How can an antibody grip a surface crowded with lysine and arginine? On this face of PsiF, a phosphate starvation-inducible protein from Sphingomonadales, long, positively charged side chains lie among small nonpolar patches and exposed loops. Burying any of those charges means replacing the water around it.

Target sequence: MMMGVTGTAIAAPDPGKKACAKEARVLCPAEMKALSRKRVEACMIKNIEKTSPTCKAAMLRIKAEREDAGKT

Starting antibody Fv: VH: QVQLQQSGTELKKPGASVKISCKATGYSFTDYYIEWIKQRPGHGLEWIGEIDPSSGSTNYNENFKGKATFTANTSSNTVYMQLSSLTSEDSAVYYCARDGGWSPPVYWGQGTLVTVSA VL: DIVMTQSQKFMSTSVGDRVSVTCKASQNIDNMLAWYQEKPGQSPKTLIYSATNRFSGVPDRFTGSASGTDFTLTITNVQSEDLAEYFCQQDKSYPPTFGGGTKLEIK

Here is the predicted structure of the unmutated complex.
């Protein structure tokens, strides 16, 4: 499915946590310890080529959402 | 040290609105989302939603859309929650909490009691 | 929404005892569950995250465990300061949802 899955009627999920939490403990341990969603997301985006395909897809969506929010 | 200081107790009549503040100190204010949680005796805890103070971006629980509105003032390191069209069902303690990332929040405000009675 | 059920609303125990608080999720939550302690007059304090991991500063007499959608907070060597209400919370899906709470009384 394309980005912005408009067919869902549910509240926005937290796709990074579900898809990436195990990998984040390895790739971004300091950011996980800092308890910051923004820092964990930024670190995982920076390390995106080291992530599994499932996690990478989630992080690409989060990256796009953050870029759109910054424009407002 | 991280501290979230909430505004004081509110006594309101049905139909009024209320605005609760949550002032953050001890950390970089725009680096963390702030969440809001409602606690009613006998009804447990309900997540109301969250705000990103840097962008003003919000995410609301469907049950609170139209009831709660979040804003942030980065000049004063303060987030606000406004509750509109108050009813007795809105009588509760309201907490702000700092985002725990991909962990539960650790830092909570002291709570703000809102009482709605005729 | 994912429903979190704490079927025990009240429990009574004695200092030194072992007590278990239970919580059931309405669907698989991949162990994305937290336990909170709320003492009278205080804001909630996180005890356990990811079903089994203690937060820093939480005494080791608090233990979280999981089997499928059934989750348990076990308190060994109960102390008088453990008088509190205990809540479970899932954070797999928005909105995060909470159990109804279990009030623990200490005799």
């Amino acid at each position: 499915m394309m980005m912005g899955v408009t067919g869902t009627a549910i509240a926005a999920p937290d796709p990074g946590k579900k898809a990436c939490a195990k990998e984040a403990r390895v790739l971004c341990p300091a950011e996980m310890k800092a308890l910051s969603r923004k820092r964990v997301e930024a670190c995982m985006i920076k390390n995106i080529e080291k992530t599994s395909p499932t996690c990478k897809a989630a992080m690409l969506r989060i990256k796009a959402e953050r870029e759109d929010a910054g424009k407002t | 040290q991280v501290q979230l200081q909430q505004s004081g107790t509110e006594l309101k009549k049905p139909g009024a609105s209320v605005k609760i503040s949550c002032k953050a100190t001890g950390y970089s204010f725009t680096d963390y989302y702030i969440e809001w949680i409602k606690q009613r005796p006998g009804h447990g805890l309900e997540w109301i939603g969250e705000i990103d103070p840097s962008s003003g971006s919000t995410n609301y629980n469907e049950n609170f859309k139209g009831k709660a509105t979040f804003t942030a003032n980065t000049s004063s390191n303060t987030v606000y929650m406004q509750l509109s069209s108050l009813t007795s069902e809105d009588s509760a303690v309201y907490y702000c909490a700092r985002d725990g990332g991909w962990s539960p929040p650790v830092y909570w405000g002291q709570g703000t009691l809102v009482t709605v009675s005729a | 929404d994912i429903v979190m059920t704490q079927s025990q609303k009240f429990m009574s125990t004695s200092v030194g005892d072992r007590v278990s608080v239970t919580c059931k999720a309405s669907q698989n939550i991949d162990n994305m569950l937290a336990w909170y302690q709320e003492k009278p007059g205080q804001s909630p304090k996180t005890l356990i995250y990811s079903a089994t991991n203690r937060f820093s500063g939480v005494p080791d007499r608090f233990t979280g465990s999981a089997s499928g959608t059934d989750f348990t907070l076990t308190i060994t060597n109960v102390q008088s300061e453990d008088l509190a209400e205990y809540f479970c919370q899932q954070d797999k899906s928005y909105p995060p949802t909470f159990g109804g709470g279990t009030k623990l009384e200490i005799k």

The structures and verdicts here all come from computation, and no affinity has been measured. H: and L: mark the antibody's heavy and light chains, and residues without a prefix belong to the target. Numbering runs sequentially along each chain. Every round alters the working design, the best so far, and is judged against it.

## Round 1: CDR-H1

H:Tyr33 lies against Arg37 and Lys38. What does H:Tyr33Asn do?

Prediction: The modelled interface improves greatly, and this becomes the working design. The antibody repositions, with H:Asn33 and the H:Asp31 backbone hydrogen bonding to Arg37, although H:Glu50 loses its salt bridge there. The smaller side chain probably lets the target loop settle differently.

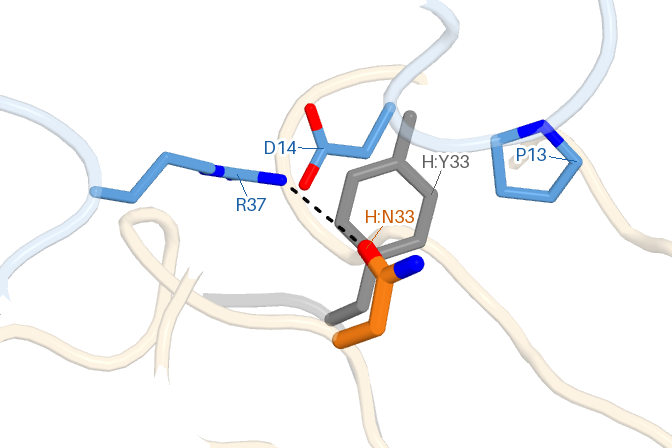
H:Tyr33Asn near Pro13, Asp14 and Arg37, with the old binder overlaid on the new pose (old side chain gray, new orange, target blue). In every panel, a dashed line is a polar contact in that particular model; a bond that most other predictions lack is treated as absent in the text.

## Round 2: CDR-L3

L:Lys92 just grazes Lys18. What follows from reversing its charge with L:Lys92Glu?

Prediction: The mutant comes out ahead and is kept. L:Glu92 forms a salt bridge with Lys22, and H:Glu50 gains one with Lys17. An acid plausibly suits this lysine-rich helix better than another positive charge.

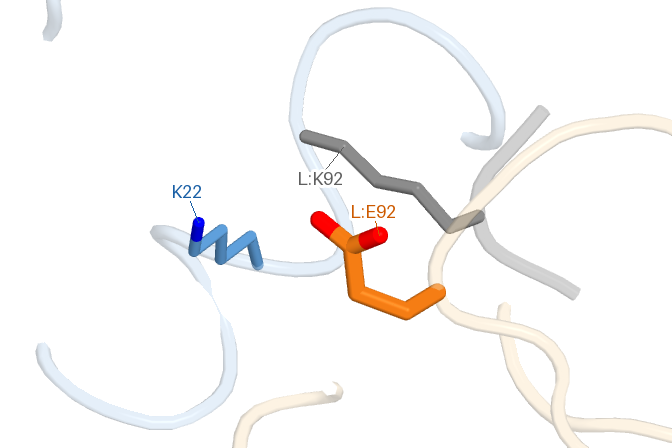
L:Lys92Glu with Lys22.

## Round 3: CDR-H3

H:Asp99 pairs with Lys17 but also sits near the like-charged Asp14. How does H:Asp99Pro fare?

Prediction: It is less likely to bind, by the model, and is dropped. Proline makes no lasting contact, and H:Glu50 also releases Lys17, though L:Asp91 picks it up. The lost salt bridge may outweigh the relieved repulsion, and proline may constrain the loop.

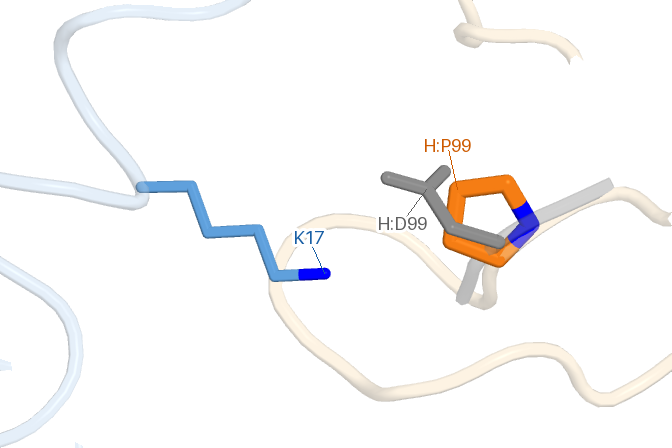
H:Asp99Pro with Lys17.

## Round 4: Both third loops

H:Ser103 brushes Lys17, Met32 and Leu35, while L:Asp91 and L:Pro96 have no consistent partner. What comes of H:Ser103Gln/L:Asp91Glu/L:Pro96Asn?

Prediction: The trio is predicted to stabilize the complex, and all three carry forward. H:Gln103 hydrogen bonds to the Met32 backbone and rests against Met32 and Leu35. L:Glu91 only skims Lys18, and L:Asn96 finds no partner. Glutamine's longer reach could explain the gain, but its share cannot be separated.

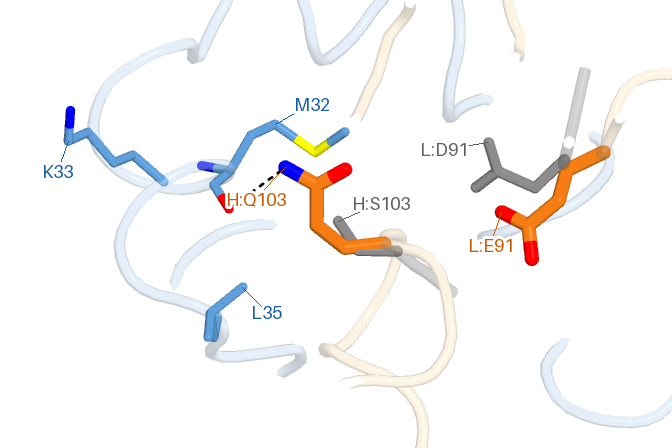
H:Ser103Gln/L:Asp91Glu with Met32, Lys33 and Leu35.

## Round 5: CDR-H1

H:Ser28 does not engage the target. Does H:Ser28Thr matter?

Prediction: The modelled interface is essentially unchanged, so serine stays. Threonine makes no contact either, leaving its extra methyl group little to do.

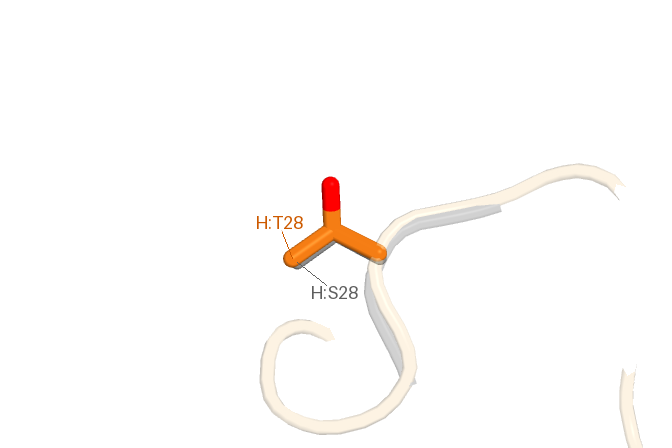
H:Ser28Thr, with no target residue close enough to draw.

## Round 6: CDR-L3

L:Tyr94 leans on Lys18. What happens with L:Tyr94Arg?

Prediction: The mutant falls far behind in the prediction, and tyrosine remains. The antibody moves, and arginine meets Pro13 and pairs with Asp14, but it also approaches Arg37. H:Asp31 loses its hold on Arg37 and Lys38. Repulsion and the missing ring probably cost more than the salt bridge returns.

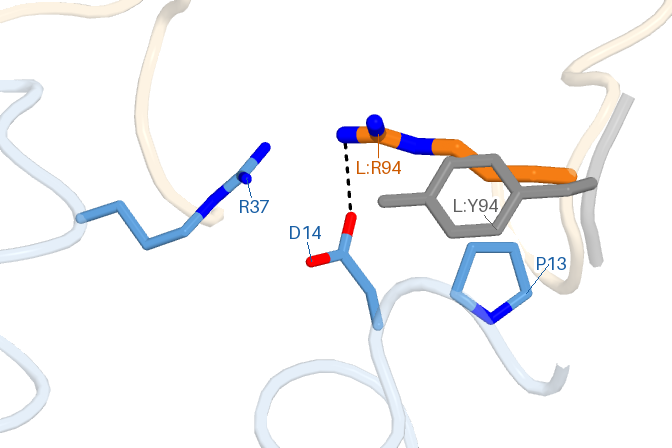
L:Tyr94Arg near Pro13, Asp14 and Arg37, with the old binder overlaid on the new pose.

## Round 7: CDR-H3

H:Tyr107 makes only glancing contact with Leu35. What is the effect of H:Tyr107Val?

Prediction: The two designs come out about level, and the mutation is not adopted. Valine is out of contact, and a bond from the L:Asn31 backbone to Arg25 disappears. Neither interaction seems to matter much.

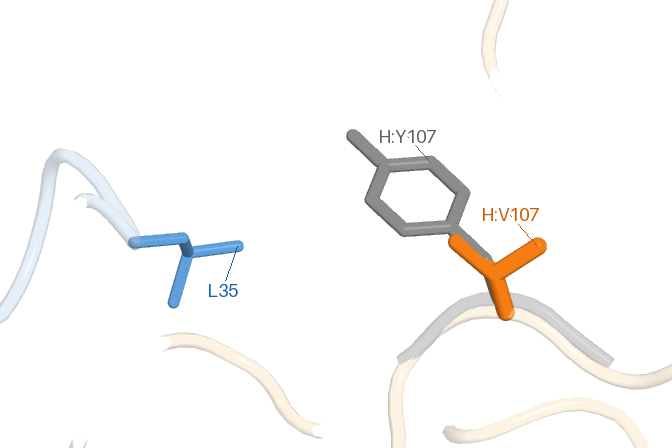
H:Tyr107Val with Leu35.

## Round 8: Two loops and the framework

H:Thr30 lightly touches Arg37, and the framework residue L:Tyr49 grazes Lys33. H:Gly101 skirts Asp14, Lys17, Leu35 and Arg37. How does H:Thr30Ile/H:Gly101Ser/L:Tyr49His compare?

Prediction: The modelled interface deteriorates sharply, and the set is discarded. H:Ser101 hydrogen bonds to the backbone of Leu35, Ser36 and Arg37, while H:Ile30 makes no contact and L:His49 just reaches Arg25. Elsewhere, H:Asp52 lets go of the Asp14 backbone and H:Gln103 leaves Leu35. Serine may crowd a tight space, but any of the three could be responsible.

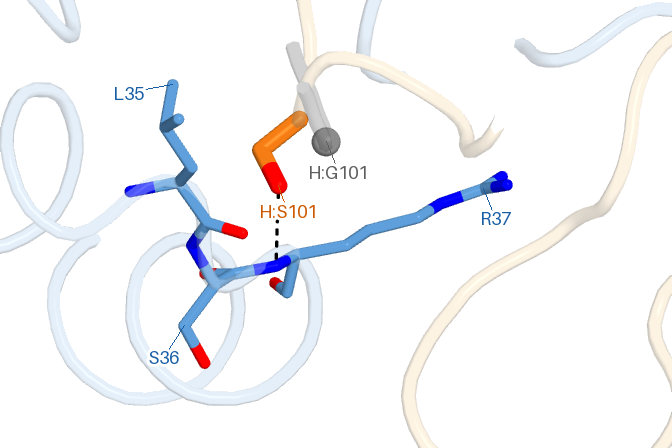
H:Gly101Ser with Leu35, Ser36 and Arg37.

## Round 9: CDR-H3

Next to H:Gly101, H:Trp102 hydrogen bonds to Asp14 and nestles among Gly16, Lys17, Cys20, Ala21, Ala24, Met32, Val40, Met44 and Met59. What does H:Gly101Phe/H:Trp102His do?

Prediction: The pair is far less likely to bind, by the model, and is rejected. No reliable placement emerges, so the new contacts are unknown. Histidine probably fills the largely nonpolar pocket poorly, and phenylalanine may not fit where glycine did, but neither is tested alone.

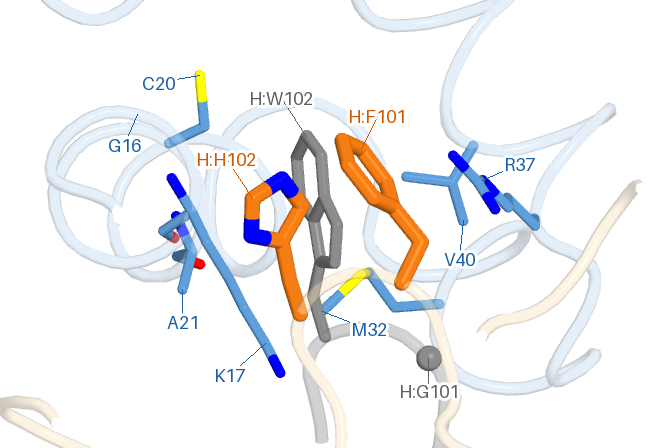
H:Gly101Phe/H:Trp102His with target residues including Lys17, Cys20, Met32 and Val40.

## Round 10: CDR-H3 and CDR-L1

H:Pro105 has no regular target contact, and L:Asn31 bonds to Arg25 through its backbone. What results from H:Pro105Ile/L:Asn31Ser?

Prediction: The modelled interface improves, and both join the working design. L:Ser31 lies against Arg25, while H:Ile105 stays clear of the target. The H:Gln103 backbone gains a hydrogen bond to Lys17, and L:Tyr49 gains one to the Lys33 backbone, as some other contacts lapse. The benefit may be indirect, through loop shape, and cannot be assigned to either mutation.

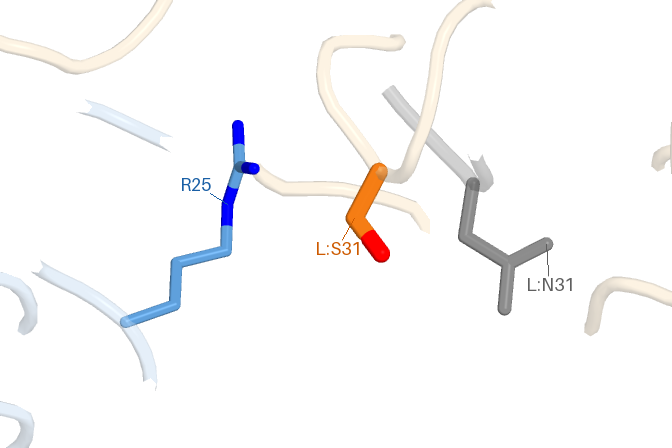
L:Asn31Ser with Arg25.

## Round 11: CDR-H1

H:Tyr32 hydrogen bonds to the Leu35 backbone and covers Ser36. How does H:Tyr32Gln perform?

Prediction: It is predicted to destabilize the complex, so tyrosine is retained. Glutamine bonds to the backbone of Leu35 and Arg37 but no longer covers Ser36, and the links from H:Asp52 to Asp14 and L:Tyr49 to Lys33 vanish. A flexible amide may support the loop less well than a ring.

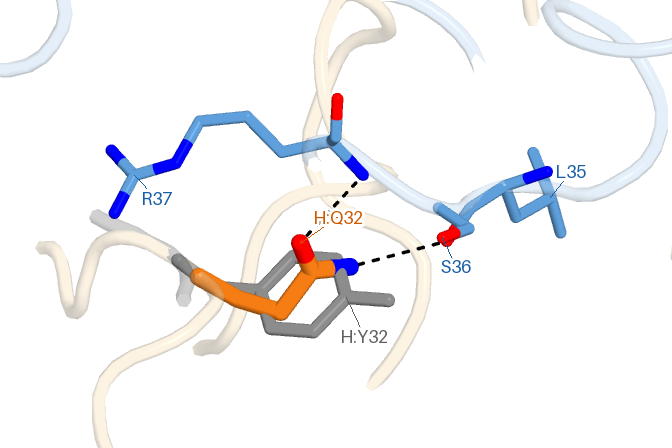
H:Tyr32Gln with Leu35, Ser36 and Arg37.

## Round 12: CDR-H1

H:Asp31 rests against Lys38, its backbone bonded to Arg37. What changes with H:Asp31Trp?

Prediction: Neither design has a clear lead, and aspartate stays. Tryptophan lies along Arg37 and Lys38, but H:Asn33 loses its bond to Arg37 and H:Tyr32 leaves Ser36. These gains and losses appear to cancel.

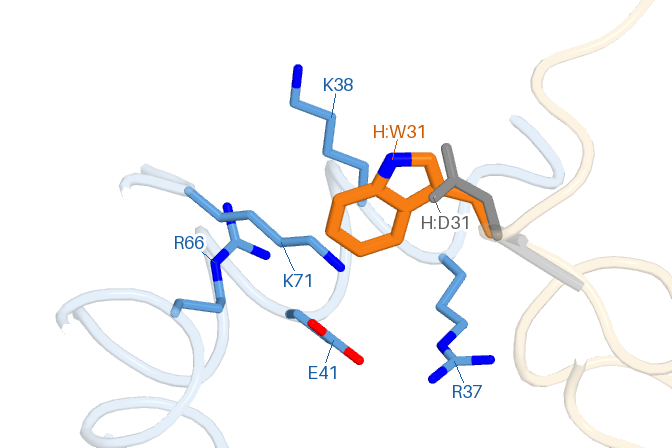
H:Asp31Trp with Arg37, Lys38, Glu41, Arg66 and Lys71.

## Round 13: CDR-H1 and CDR-H2

H:Asn33 hydrogen bonds to Arg37, which H:Ser54 brushes. H:Asp52 forms a salt bridge with Arg37, contacts Pro13 and bonds to the Asp14 backbone. Where does H:Asn33Tyr/H:Asp52Asn/H:Ser54Asp lead?

Prediction: It comes out far behind and is set aside. H:Tyr33 bonds to the backbone of Pro13 and Asp14, H:Asn52 only grazes Pro13, and H:Asp54 finds no partner. H:Trp102 also loses its bond to Asp14. Abandoning Arg37 is a likely cause, consistent with round 1, though the mutations are not separated.

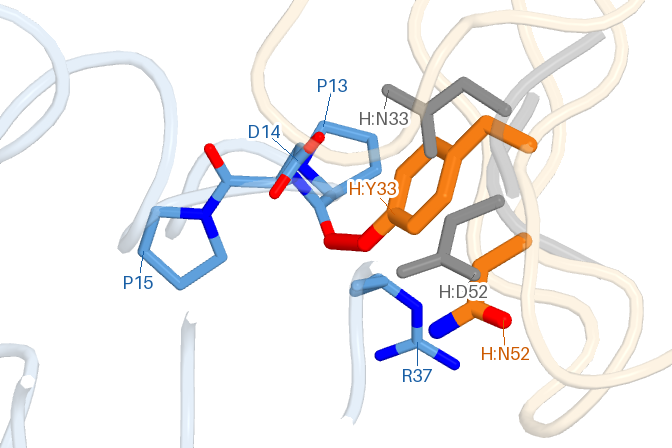
H:Asn33Tyr/H:Asp52Asn with Pro13, Asp14, Pro15 and Arg37.

## Round 14: CDR-H2

H:Ile51 is marginally in contact with Pro13. Does H:Ile51Leu make a difference?

Prediction: Binding is about equally likely, by the model, and isoleucine is kept. Leucine is similarly greasy and touches Pro13 just as faintly.

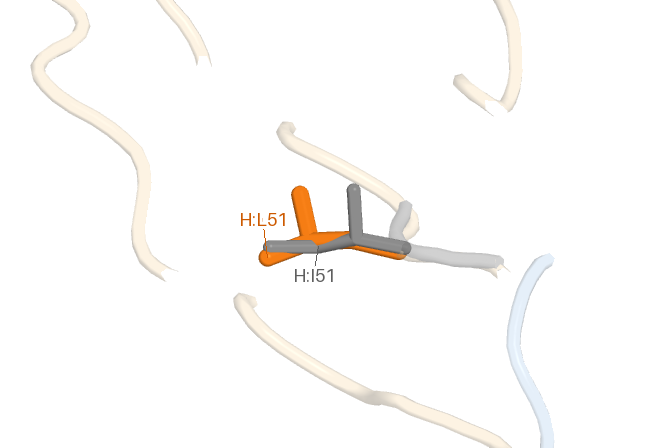
H:Ile51Leu, with no target residue close enough to draw.

## Round 15: CDR-H3

H:Gly100 sits at the fringe of Leu35 and Ser36. What does H:Gly100Ser bring?

Prediction: The mutation is predicted to destabilize the complex severely and is not kept. Serine presses against Leu35, but H:Glu35 and H:Asp99 both lose their salt bridges to Lys17, and H:Asp52 releases the Asp14 backbone. The loop probably needs glycine's small size or backbone freedom to position its neighbors.

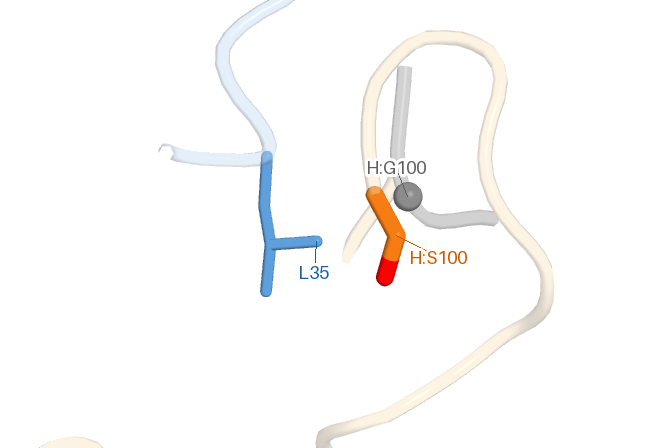
H:Gly100Ser with Leu35.

## Round 16: CDR-H1

H:Thr30 only skims Arg37. What about H:Thr30Gln?

Prediction: The modelled interface holds steady, and threonine remains. Despite its length, glutamine gets no firmer hold on Arg37.

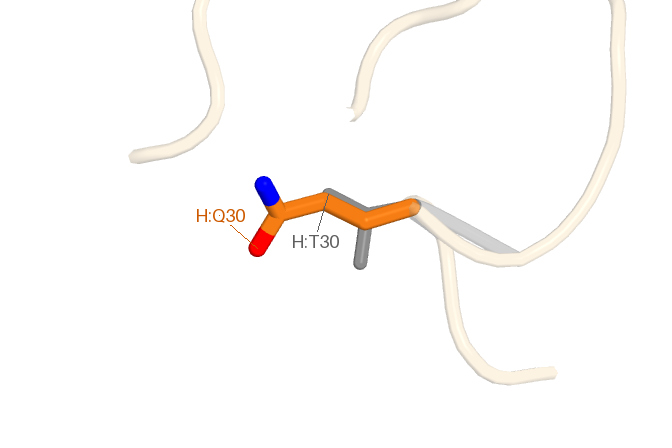
H:Thr30Gln, with no target residue close enough to draw.

## What does this target want?

The best design is the one from round 10, carrying H:Tyr33Asn/H:Ser103Gln/H:Pro105Ile/L:Asn31Ser/L:Asp91Glu/L:Lys92Glu/L:Pro96Asn. It comes out far ahead of the start in the prediction, with a confidently modelled interface.

Final sequence: VH: QVQLQQSGTELKKPGASVKISCKATGYSFTDYNIEWIKQRPGHGLEWIGEIDPSSGSTNYNENFKGKATFTANTSSNTVYMQLSSLTSEDSAVYYCARDGGWQPIVYWGQGTLVTVSA VL: DIVMTQSQKFMSTSVGDRVSVTCKASQNIDSMLAWYQEKPGQSPKTLIYSATNRFSGVPDRFTGSASGTDFTLTITNVQSEDLAEYFCQQEESYPNTFGGGTKLEIK

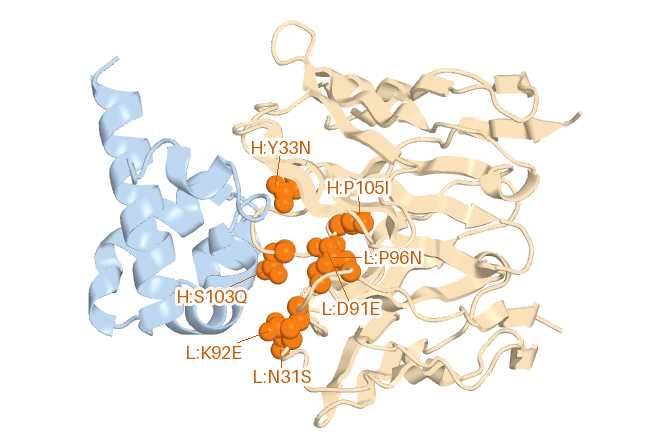
The final complex, with the target pale blue, the binder pale orange and side chains that differ from the start as orange spheres.

The predictions favor a large aromatic anchor surrounded by well-placed acids and amides. H:Trp102 fills the pocket between the target's helices. H:Glu35, H:Asp99 and L:Glu91 pair with Lys17, L:Asp30 pairs with Lys22, and H:Asp52 and the compact H:Asn33 hold Arg37. Glutamate is preferred to lysine at L:92, although its salt bridge does not persist in the final model.

Tyrosines at H:32 and L:94 supply flat surfaces, while H:Gln103 reaches the Met32 backbone and Leu35. Glycine is favored at H:100 and, less certainly, at H:101. The swaps tried alone at H:28, H:30, H:31, H:51 and H:107 make little difference.

The models argue against adding positive charge near the target's lysines and arginines, stripping away their acidic partners, or crowding CDR-H3. A new contact is expected to help little if it displaces the network around Lys17 and Arg37.